# An antibody Fv against a Nocardia nova TY-Chap domain

The starting design was an antibody Fv that lay across the strands and neighbouring loops of the TY-Chap N-terminal domain-containing protein from Nocardia nova. All structures and binding effects described here were predicted by computation, and none was measured.

Target sequence: MDEVVALVRRTLAATTGDGDDVAVLTAGAGFVQWLGYPDAVQIEITHPALAQRKSWWRRSSPPNPLREAKIAALTDLGFTQGPVNYGREISTTELDWDQIAAIIASVLDRVLDVRDADSISIETF

Starting heavy and light chains: VH: EVQLVESGGGLVQPGGSLRLSCAASGFKNKIKNIHWVRQAPGKGLEWVASINTESGSTSYADSVKGRFTISADTSKNTAYLQMNSLRAEDTAVYYCARGHLLPDLGGVILLYGYWGQGTLVTVSS VL: DIQMTQSPSSLSASVGDRVTITCRASQSVDDGSVAWYQQKPGKAPKLLIYSADRLYSGVPSRFSGSRSGTDFTLTISSLQPEDFATYYCQQSESSSSATFGQGTKVELK

Modelled complex:
């Protein structure tokens, strides 16, 4: 089992019992965070590379291949863009906690460029 | 059942003191962020104070600085609000709430997902 | 400091109506720093929407939120009898403090 997947799985177990627990996993400039419930999790992703800088006097930026690849990864993993962050709500009627942990670990790998578990800073609330 | 329960409200004369308690029960993890929010009769919500129970960091609204002190006893999963030099304008229902912090693109969002039922403080001659 | 101004201060509506409440920040704020709460008389506030458009667990899907610039909007697509309440927006720039709007009371017509 991937070391990152195991870390995420333990953090999910610690934060999904009461239905108002929060986990924030920081890797570099990006975050994966969730609001945990006994039977679901609401996951959000924040990374500067996902932002499209706007200057109100400029046209939109040309496509950034790195940003596009991260967006494609998030879309492949079932995340949708809100006004601020990419997010996904997953019910345990849809996926079990091991599968949810694998999805979160894939976001850490493909979007936040995590290479090992030691690069992740964890806060729980 | 997850609960926050306030106690310690009552009638007090101007210049008097009261100590409010906020007891948390039913949560899997100890509460890390406790906030006090008050509501004067017929008025809106006003944030009063906060404590991070891990770091001991506290913050206060300008209207109460120097008069109110927030503290916590993590062994009892309880926060306290010591209110001194009370004034008529401190008359309100005082709620405790569990604060959650989510990092966000360009900032931090603060949520109050759990609230107590409130305790009434009346400051009157 | 940033102030949050809600409009209208009150409104009258019938069951089934579409209701829209606006919260305006006094200056530009970072995205996603707004939450919405419902409060019924004698009860504590209840979180409805966070990060401007995220539905809190257990909140009916008739509630939605949106943003346009410094304007944040709470919408109830088809008002139900239990939705007559006062609604507050909340903004935070700080990990340790919050600012609430003045409230919008939704009353039965």
């Amino acid at each position: 089992m991937d070391e990152v997947v195991a870390l995420v799985r333990r953090t999910l177990a610690a934060t999904t019992g009461d239905g108002d627990d929060v986990a924030v996993l920081t890797a570099g400039a990006g975050f994966v965070q969730w609001l945990g419930y006994p039977d679901a999790v609401q996951i959000e992703i924040t990374h500067p590379a996902l932002a499209q800088r706007k200057s109100w006097w400029r046209r939109s930026s040309p496509p950034n291949p790195l940003r596009e690849a991260k967006i494609a990864a998030l879309t492949d993993l079932g995340f949708t863009q809100g006004p601020v962050n990419y997010g996904r709500e997953i019910s345990t009627t849809e996926l079990d906690w091991d599968q949810i942990a694998a999805i979160i670990a894939s976001v850490l790998d493909r979007v936040l460029d995590v290479r090992d578990a030691d690069s992740i800073s964890i806060e729980t609330f | 059942e997850v609960q926050l329960v306030e106690s310690g409200g009552g009638l007090v004369q101007p210049g008097g003191s009261l100590r409010l308690s906020c007891a948390a029960s039913g949560f899997k993890n100890k509460i890390k962020n406790i906030h006090w929010v008050r509501q004067a009769p017929g008025k809106g919500l006003e944030w009063v104070a906060s404590i991070n129970t891990e770091s001991g960091s506290t913050s206060y609204a300008d209207s109460v600085k120097g008069r109110f002190t927030i503290s916590a006893d993590t062994s009892k999963n309880t926060a306290y609000l010591q209110m001194n030099s009370l004034r008529a304008e401190d008359t309100a229902v005082y709620y405790c709430a569990r604060g959650h912090l989510l990092p966000d693109l360009g900032g931090v969002i603060l949520l109050y997902g759990y609230w107590g039922q409130g305790t009434l403080v009346t400051v009157s001659s | 400091d940033i102030q949050m101004t809600q409009s209208p201060s009150s409104l009258s509506a019938s069951v089934g109506d579409r209701v829209t409440i606006t919260c305006r920040a006094s200056q530009s704020v970072d995205d996603g720093s707004v939450a919405w709460y419902q409060q019924k008389p004698g009860k504590a506030p209840k979180l409805l929407i966070y990060s401007a458009d995220r539905l809190y667990s257990g909140v009916p899907s008739r509630f939605s939120g949106s943003r346009s610039g410094t304007d944040f909007t709470l919408t109830i697509s088809s008002l139900q009898p239990e939705d007559f309440a006062t609604y507050y927006c909340q903004q935070s720039e700080s990990s340790s403090s919050a600012t609430f709007g003045q409230g919008t009371k939704v009353e039965l017509k």

Numbering runs sequentially along each chain and follows no antibody scheme. In CDR-H3, heavy Leu102 and Pro103 covered a strand patch formed by target Val22, Val24, Phe31 and Gln33, while heavy Arg98 paired with target Asp21. CDR-H1 met the target loop around Asp18. Light Tyr50 and CDR-L2 rested near target Leu35, Tyr37 and Gln42, with light Asp53 reaching target Pro83.

Each trial mutated the parent, meaning the best design up to that point.

## CDR-H1 and the central strands

Trial 1 combined heavy Asn29 to Arg with heavy Pro103 to Arg, and predicted binding was stronger. Heavy Arg103 kept the proline's packing against target Val24 and Phe31 and its backbone hydrogen bond to Gln33, and added a salt bridge to target Glu123. Heavy Arg29 lost the asparagine's hydrogen bond to the target Ala14 backbone and only grazed the surface. The salt bridge offered a plausible explanation, although the mutations were not separated. Both were carried forward.

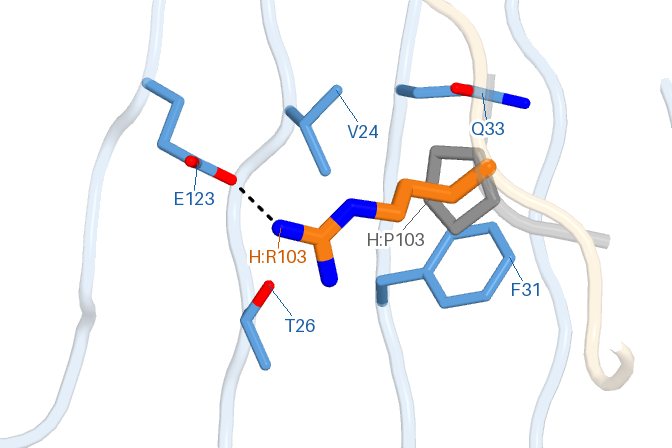
Heavy Pro103 to Arg, with the old side chain in gray, the new one in orange, and target Val24, Thr26, Phe31, Gln33 and Glu123 in blue. These views use one predicted model apiece and draw its polar contacts as dashes; the text goes by what most predictions agree on, which may be fewer bonds.

Heavy Gly26 to Ser, in trial 2, left predicted binding about the same and was not kept. The glycine had only brushed target Asp18, and the serine found no lasting partner, suggesting a peripheral position. Heavy Arg98 lost a hydrogen bond to the target Gly19 backbone at no evident cost.

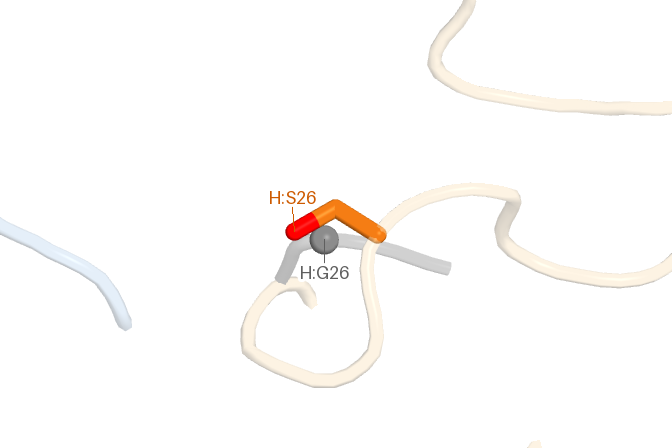
Heavy Gly26 to Ser, with the old binder laid onto the new pose and no target residue near enough to draw.

Trial 3 made heavy Leu102 to Ile and light Tyr50 to Leu; predicted binding was weaker, so the parent stayed. Isoleucine still packed against target Val22 and Gln33. At light 50, a framework position, tyrosine had leaned on target Leu35 and Gln42 and hydrogen-bonded to the latter, whereas the shorter leucine hardly reached either. The visible loss was therefore on the light chain, though a cost from isoleucine's different branching could not be excluded.

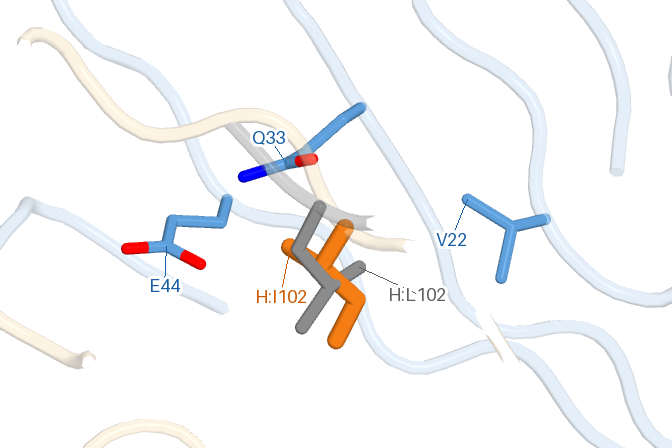
Heavy Leu102 to Ile beside target Val22, Gln33 and Glu44.

With heavy Lys32 to His in trial 4, predicted binding was essentially unchanged. A hydrogen bond to the target Thr124 backbone gave way to packing against target Phe125, and heavy Lys28 gained a hydrogen bond to the target Ala13 backbone. The exchange appeared roughly even, and the lysine was retained.

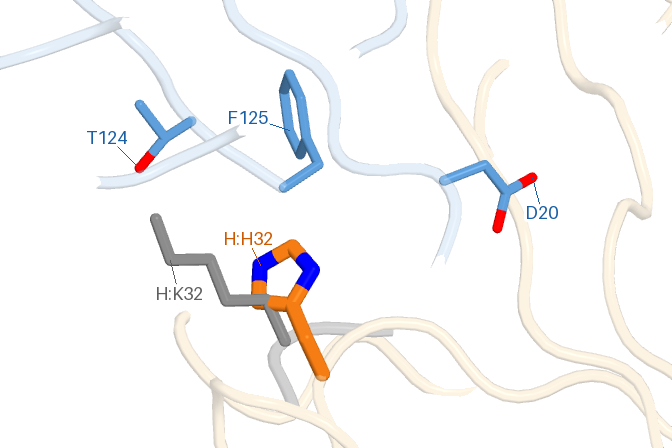
Heavy Lys32 to His near target Asp20, Thr124 and Phe125.

Trial 5, heavy Leu102 to Gly, gave weaker predicted binding and was dropped. The variant could not be placed reliably, so its contacts were unknown. Glycine removed the side chain that had covered target Val22 and Gln33, and may also have loosened the loop.

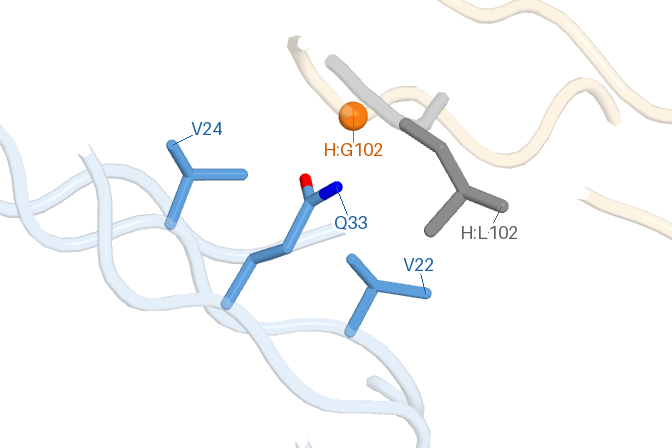
Heavy Leu102 to Gly with target Val22, Val24 and Gln33.

Heavy Leu101 to Tyr and light Tyr50 to Gln came together in trial 6, where predicted binding was weaker than the parent's. Heavy Tyr101 lay against target Phe125 as leucine had. Light Gln50 preserved the hydrogen bond to target Gln42 but not the packing against it and Leu35, and heavy Arg98 lost its bond to the target Gly19 backbone. A polar group alone may have been a poor substitute for the ring, although either mutation could have contributed. Neither was kept.

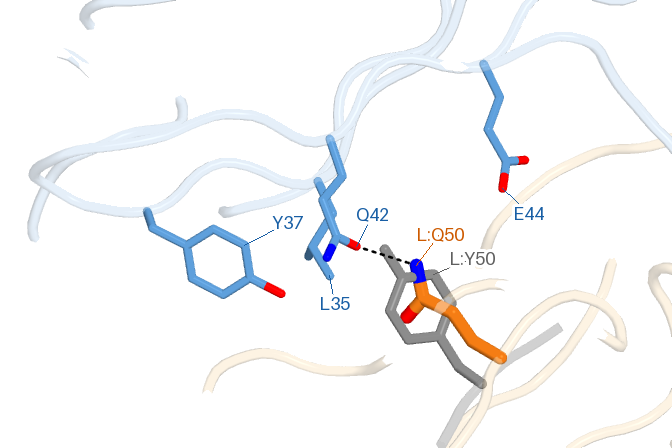
Light Tyr50 to Gln among target Leu35, Tyr37, Gln42 and Glu44.

In trial 7, heavy Leu102 to Ser made predicted binding much weaker, and leucine stayed. As with glycine, no trustworthy pose emerged. Together the two results suggested that target Val22 and Gln33 needed a bulky nonpolar partner, but there were no contacts to explain serine's larger penalty.

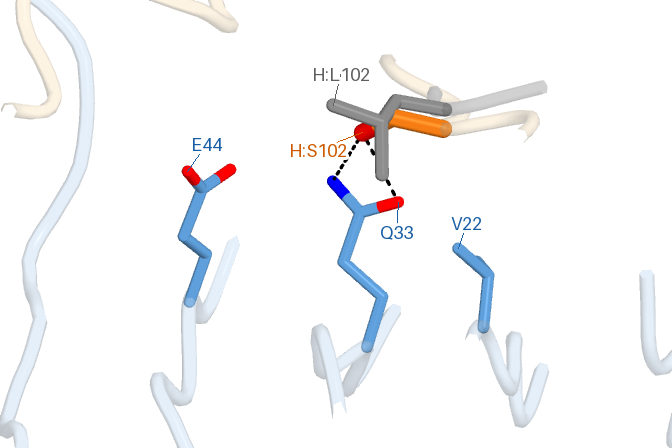
Heavy Leu102 to Ser alongside target Val22, Gln33 and Glu44.

## The rim and the Glu123 patch

Trial 8 paired heavy Tyr114 to Phe with light Asp31 to Asn, and predicted binding hardly moved. Either ring at heavy 114 merely skimmed target Asp21, while packing against target Val84 thinned with light Asn31. Neither the hydroxyl nor the charge seemed important in this parent, which was left as it was.

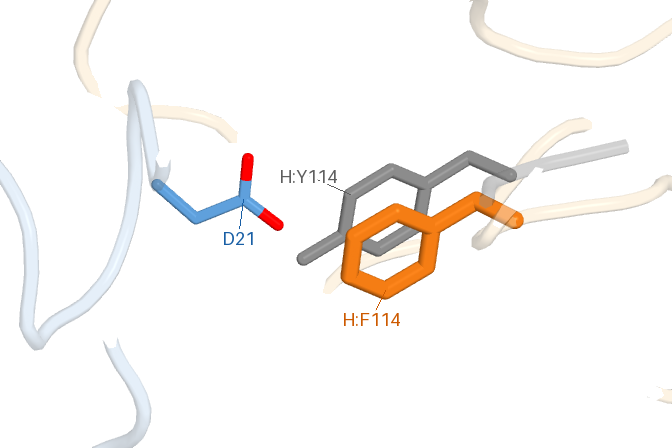
Heavy Tyr114 to Phe next to target Asp21.

Heavy Arg103 to Lys, in trial 9, matched the parent in predicted binding without replacing it. Lysine reproduced the packing against target Val24 and Phe31, the backbone hydrogen bond to Gln33 and the salt bridge to Glu123. A long aliphatic stem ending in a positive charge was apparently enough.

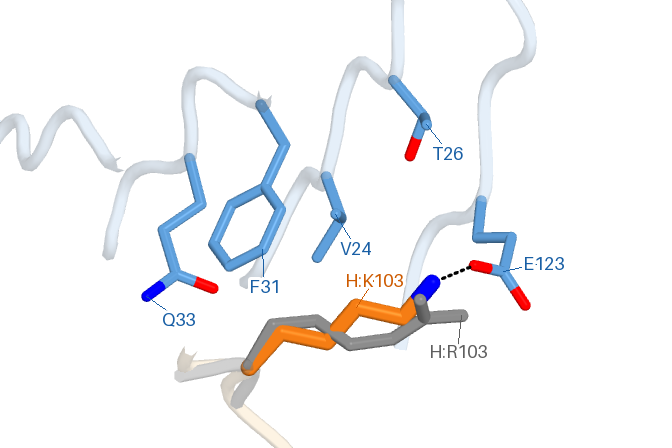
Heavy Arg103 to Lys with target Val24, Phe31, Gln33 and Glu123.

Trial 10 introduced light Asp31 to Leu and light Tyr56 to Glu, which weakened predicted binding and were discarded. Leucine met target Val84 as aspartate had. Light 56 traded its packing against target Leu35 for packing and a hydrogen bond with target Tyr37. Replacing a ring with a carboxylate near nonpolar Leu35, on an already acidic target, could have been costly, but this mutation was not tested alone.

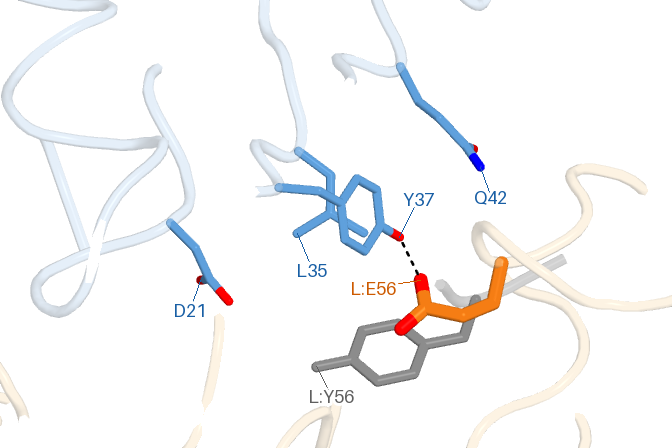
Light Tyr56 to Glu near target Asp21, Leu35, Tyr37 and Gln42.

After heavy Arg103 to Asn and heavy Leu105 to Ile in trial 11, predicted binding was far weaker, and the parent stood. The pose was too uncertain to read. Short, neutral asparagine could not have formed the salt bridge to target Glu123, and isoleucine may have disturbed the leucine's fit against target Thr46. Their shares of the loss were unresolved.

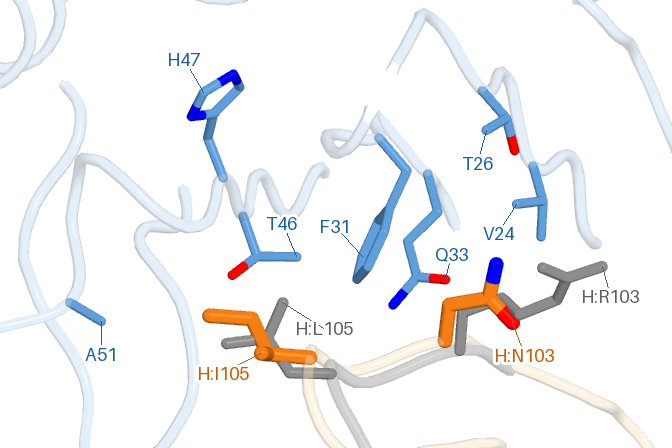
Heavy Arg103 to Asn and Leu105 to Ile, with target Val24, Phe31, Gln33, Thr46 and Ala51.

## CDR-H3 and CDR-L2 around Leu35, Pro83 and Phe125

Trial 12 changed heavy His100 to Ile, and predicted binding became much stronger. Histidine had hydrogen-bonded to target Asp21 and touched Val22; isoleucine instead packed against target Asp20 and Leu35. CDR-H1 also engaged the target loop, with heavy Phe27 against Asp18, heavy Lys28 against Gly17, and a backbone hydrogen bond from heavy Arg29 to Asp18. In exchange, heavy Arg98 and Leu101 lost contacts with target Phe125, as did light Tyr56 with target Leu35. A branched nonpolar side chain probably suited Leu35 and allowed the interface to settle differently. This variant became the parent.

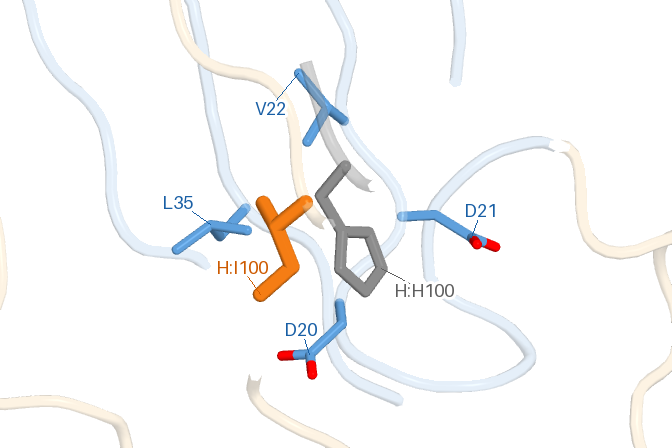
Heavy His100 to Ile among target Asp20, Asp21, Val22 and Leu35.

Light Asp53 to Ser made no appreciable difference to predicted binding in trial 13. Both residues rested against target Pro83, so that contact seemed not to depend on charge. The aspartate remained.

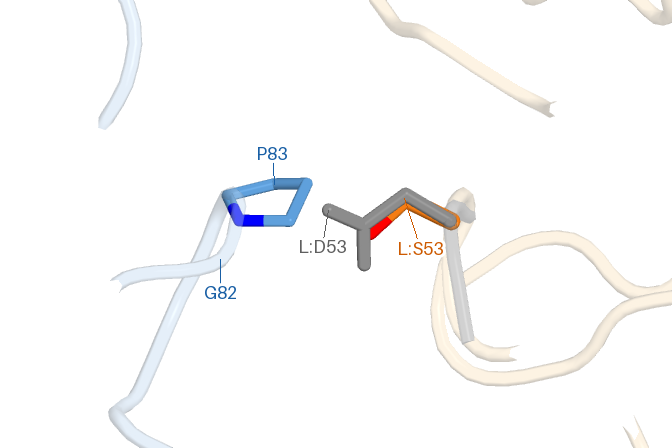
Light Asp53 to Ser beside target Gly82 and Pro83.

Trial 14 joined light Ala52 to Leu with light Arg54 to Ile, giving stronger predicted binding and a new parent. Alanine had scarcely reached target Pro83, whereas leucine covered both Pro83 and Val84. Light Ile54 packed against target Gln42 and Glu44, giving up the arginine's salt bridge to Glu44, hydrogen bond to the Asn85 backbone and contact with Gly87. Elsewhere, heavy Arg29 exchanged its hydrogen bond to target Thr124 for bonds to the target backbone at Ala14 and Thr16, while heavy Lys28 and Leu102 lost some packing. Better nonpolar fit may have outweighed the lost polar contacts, but the gain could be assigned only to the pair.

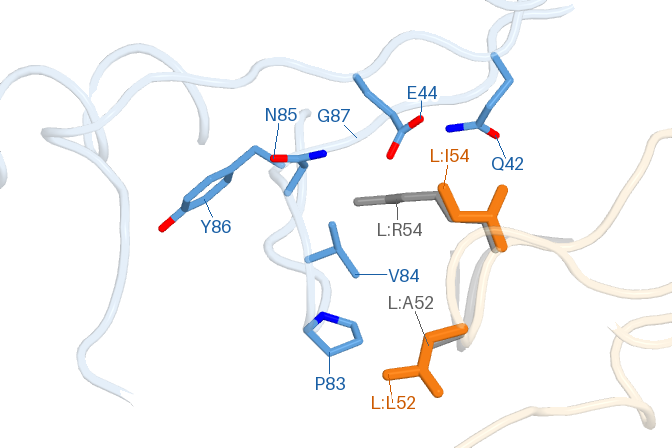
Light Arg54 to Ile and Ala52 to Leu, with target Gln42, Glu44 and the stretch from Pro83 to Gly87.

In trial 15, light Tyr50 to Gly left predicted binding far weaker and was not adopted. The ring had packed against target Leu35, and glycine held no steady contact. Heavy Arg29 also lost its hold on target Ala14 and Thr16, and new packing by heavy Ile100 and light Leu52 did not compensate. This single mutation supported what the leucine and glutamine pairs had suggested: the site seemed to need the bulk of the ring.

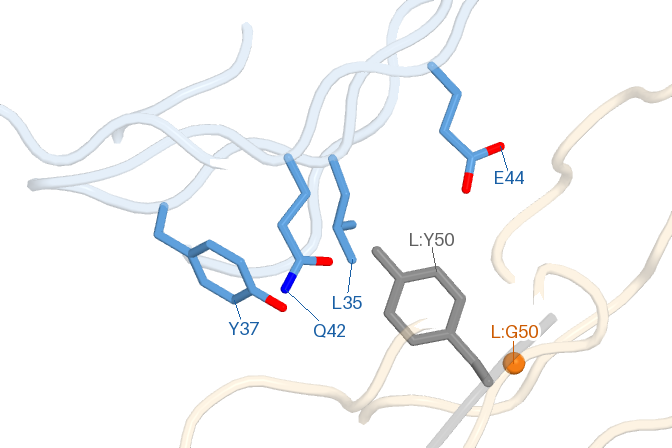
Light Tyr50 to Gly facing target Leu35, Tyr37, Gln42 and Glu44.

Heavy Val108 to Tyr, in trial 16, left predicted binding level with the parent, which was retained. Valine had no stable target contact, and even tyrosine only brushed target Glu123 and Phe125, probably too lightly to matter.

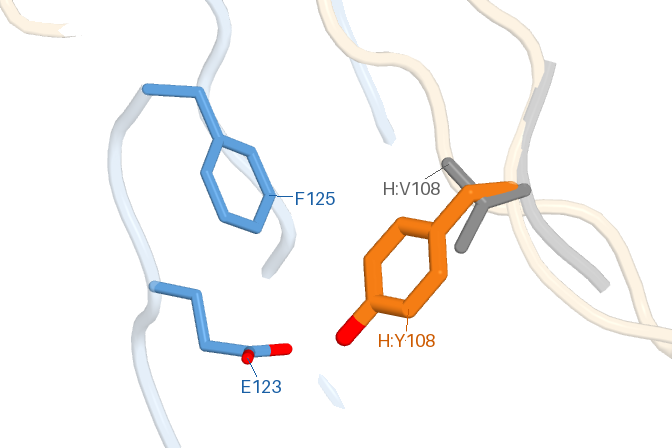
Heavy Val108 to Tyr near target Glu123 and Phe125.

## The whole interface

The best design came from trial 14, with much stronger predicted binding than the start and a confidently modelled interface. It carried heavy Asn29 to Arg, His100 to Ile and Pro103 to Arg, plus light Ala52 to Leu and Arg54 to Ile.

Final heavy and light chains: VH: EVQLVESGGGLVQPGGSLRLSCAASGFKRKIKNIHWVRQAPGKGLEWVASINTESGSTSYADSVKGRFTISADTSKNTAYLQMNSLRAEDTAVYYCARGILLRDLGGVILLYGYWGQGTLVTVSS VL: DIQMTQSPSSLSASVGDRVTITCRASQSVDDGSVAWYQQKPGKAPKLLIYSLDILYSGVPSRFSGSRSGTDFTLTISSLQPEDFATYYCQQSESSSSATFGQGTKVELK

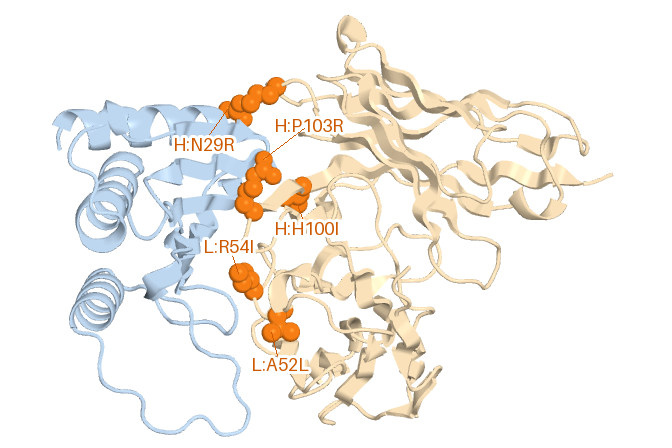
The final complex, with the target in pale blue, the binder in pale orange and side chains that differ from the start as orange spheres.

The predictions favored nonpolar cover over the target's strands, most clearly heavy Ile100 and light Tyr50 against Leu35, and heavy Leu102 against Val22 and Gln33. At heavy 103, arginine or lysine could cross target Val24 and Phe31 to reach Glu123. Light Leu52 and Ile54 were favored as a pair. In the final model, heavy Arg29 and Arg98 complemented the acidic target stretch from Asp18 to Asp21, though neither was tested alone.

The predictions disfavored very small residues at heavy 102 and light 50. Paired mutations argued more tentatively against leucine or glutamine at light 50, a short neutral residue at heavy 103 and an acid at light 56. Heavy 26, 32 and 108 and light 53 tolerated the substitutions tried but gained nothing from them.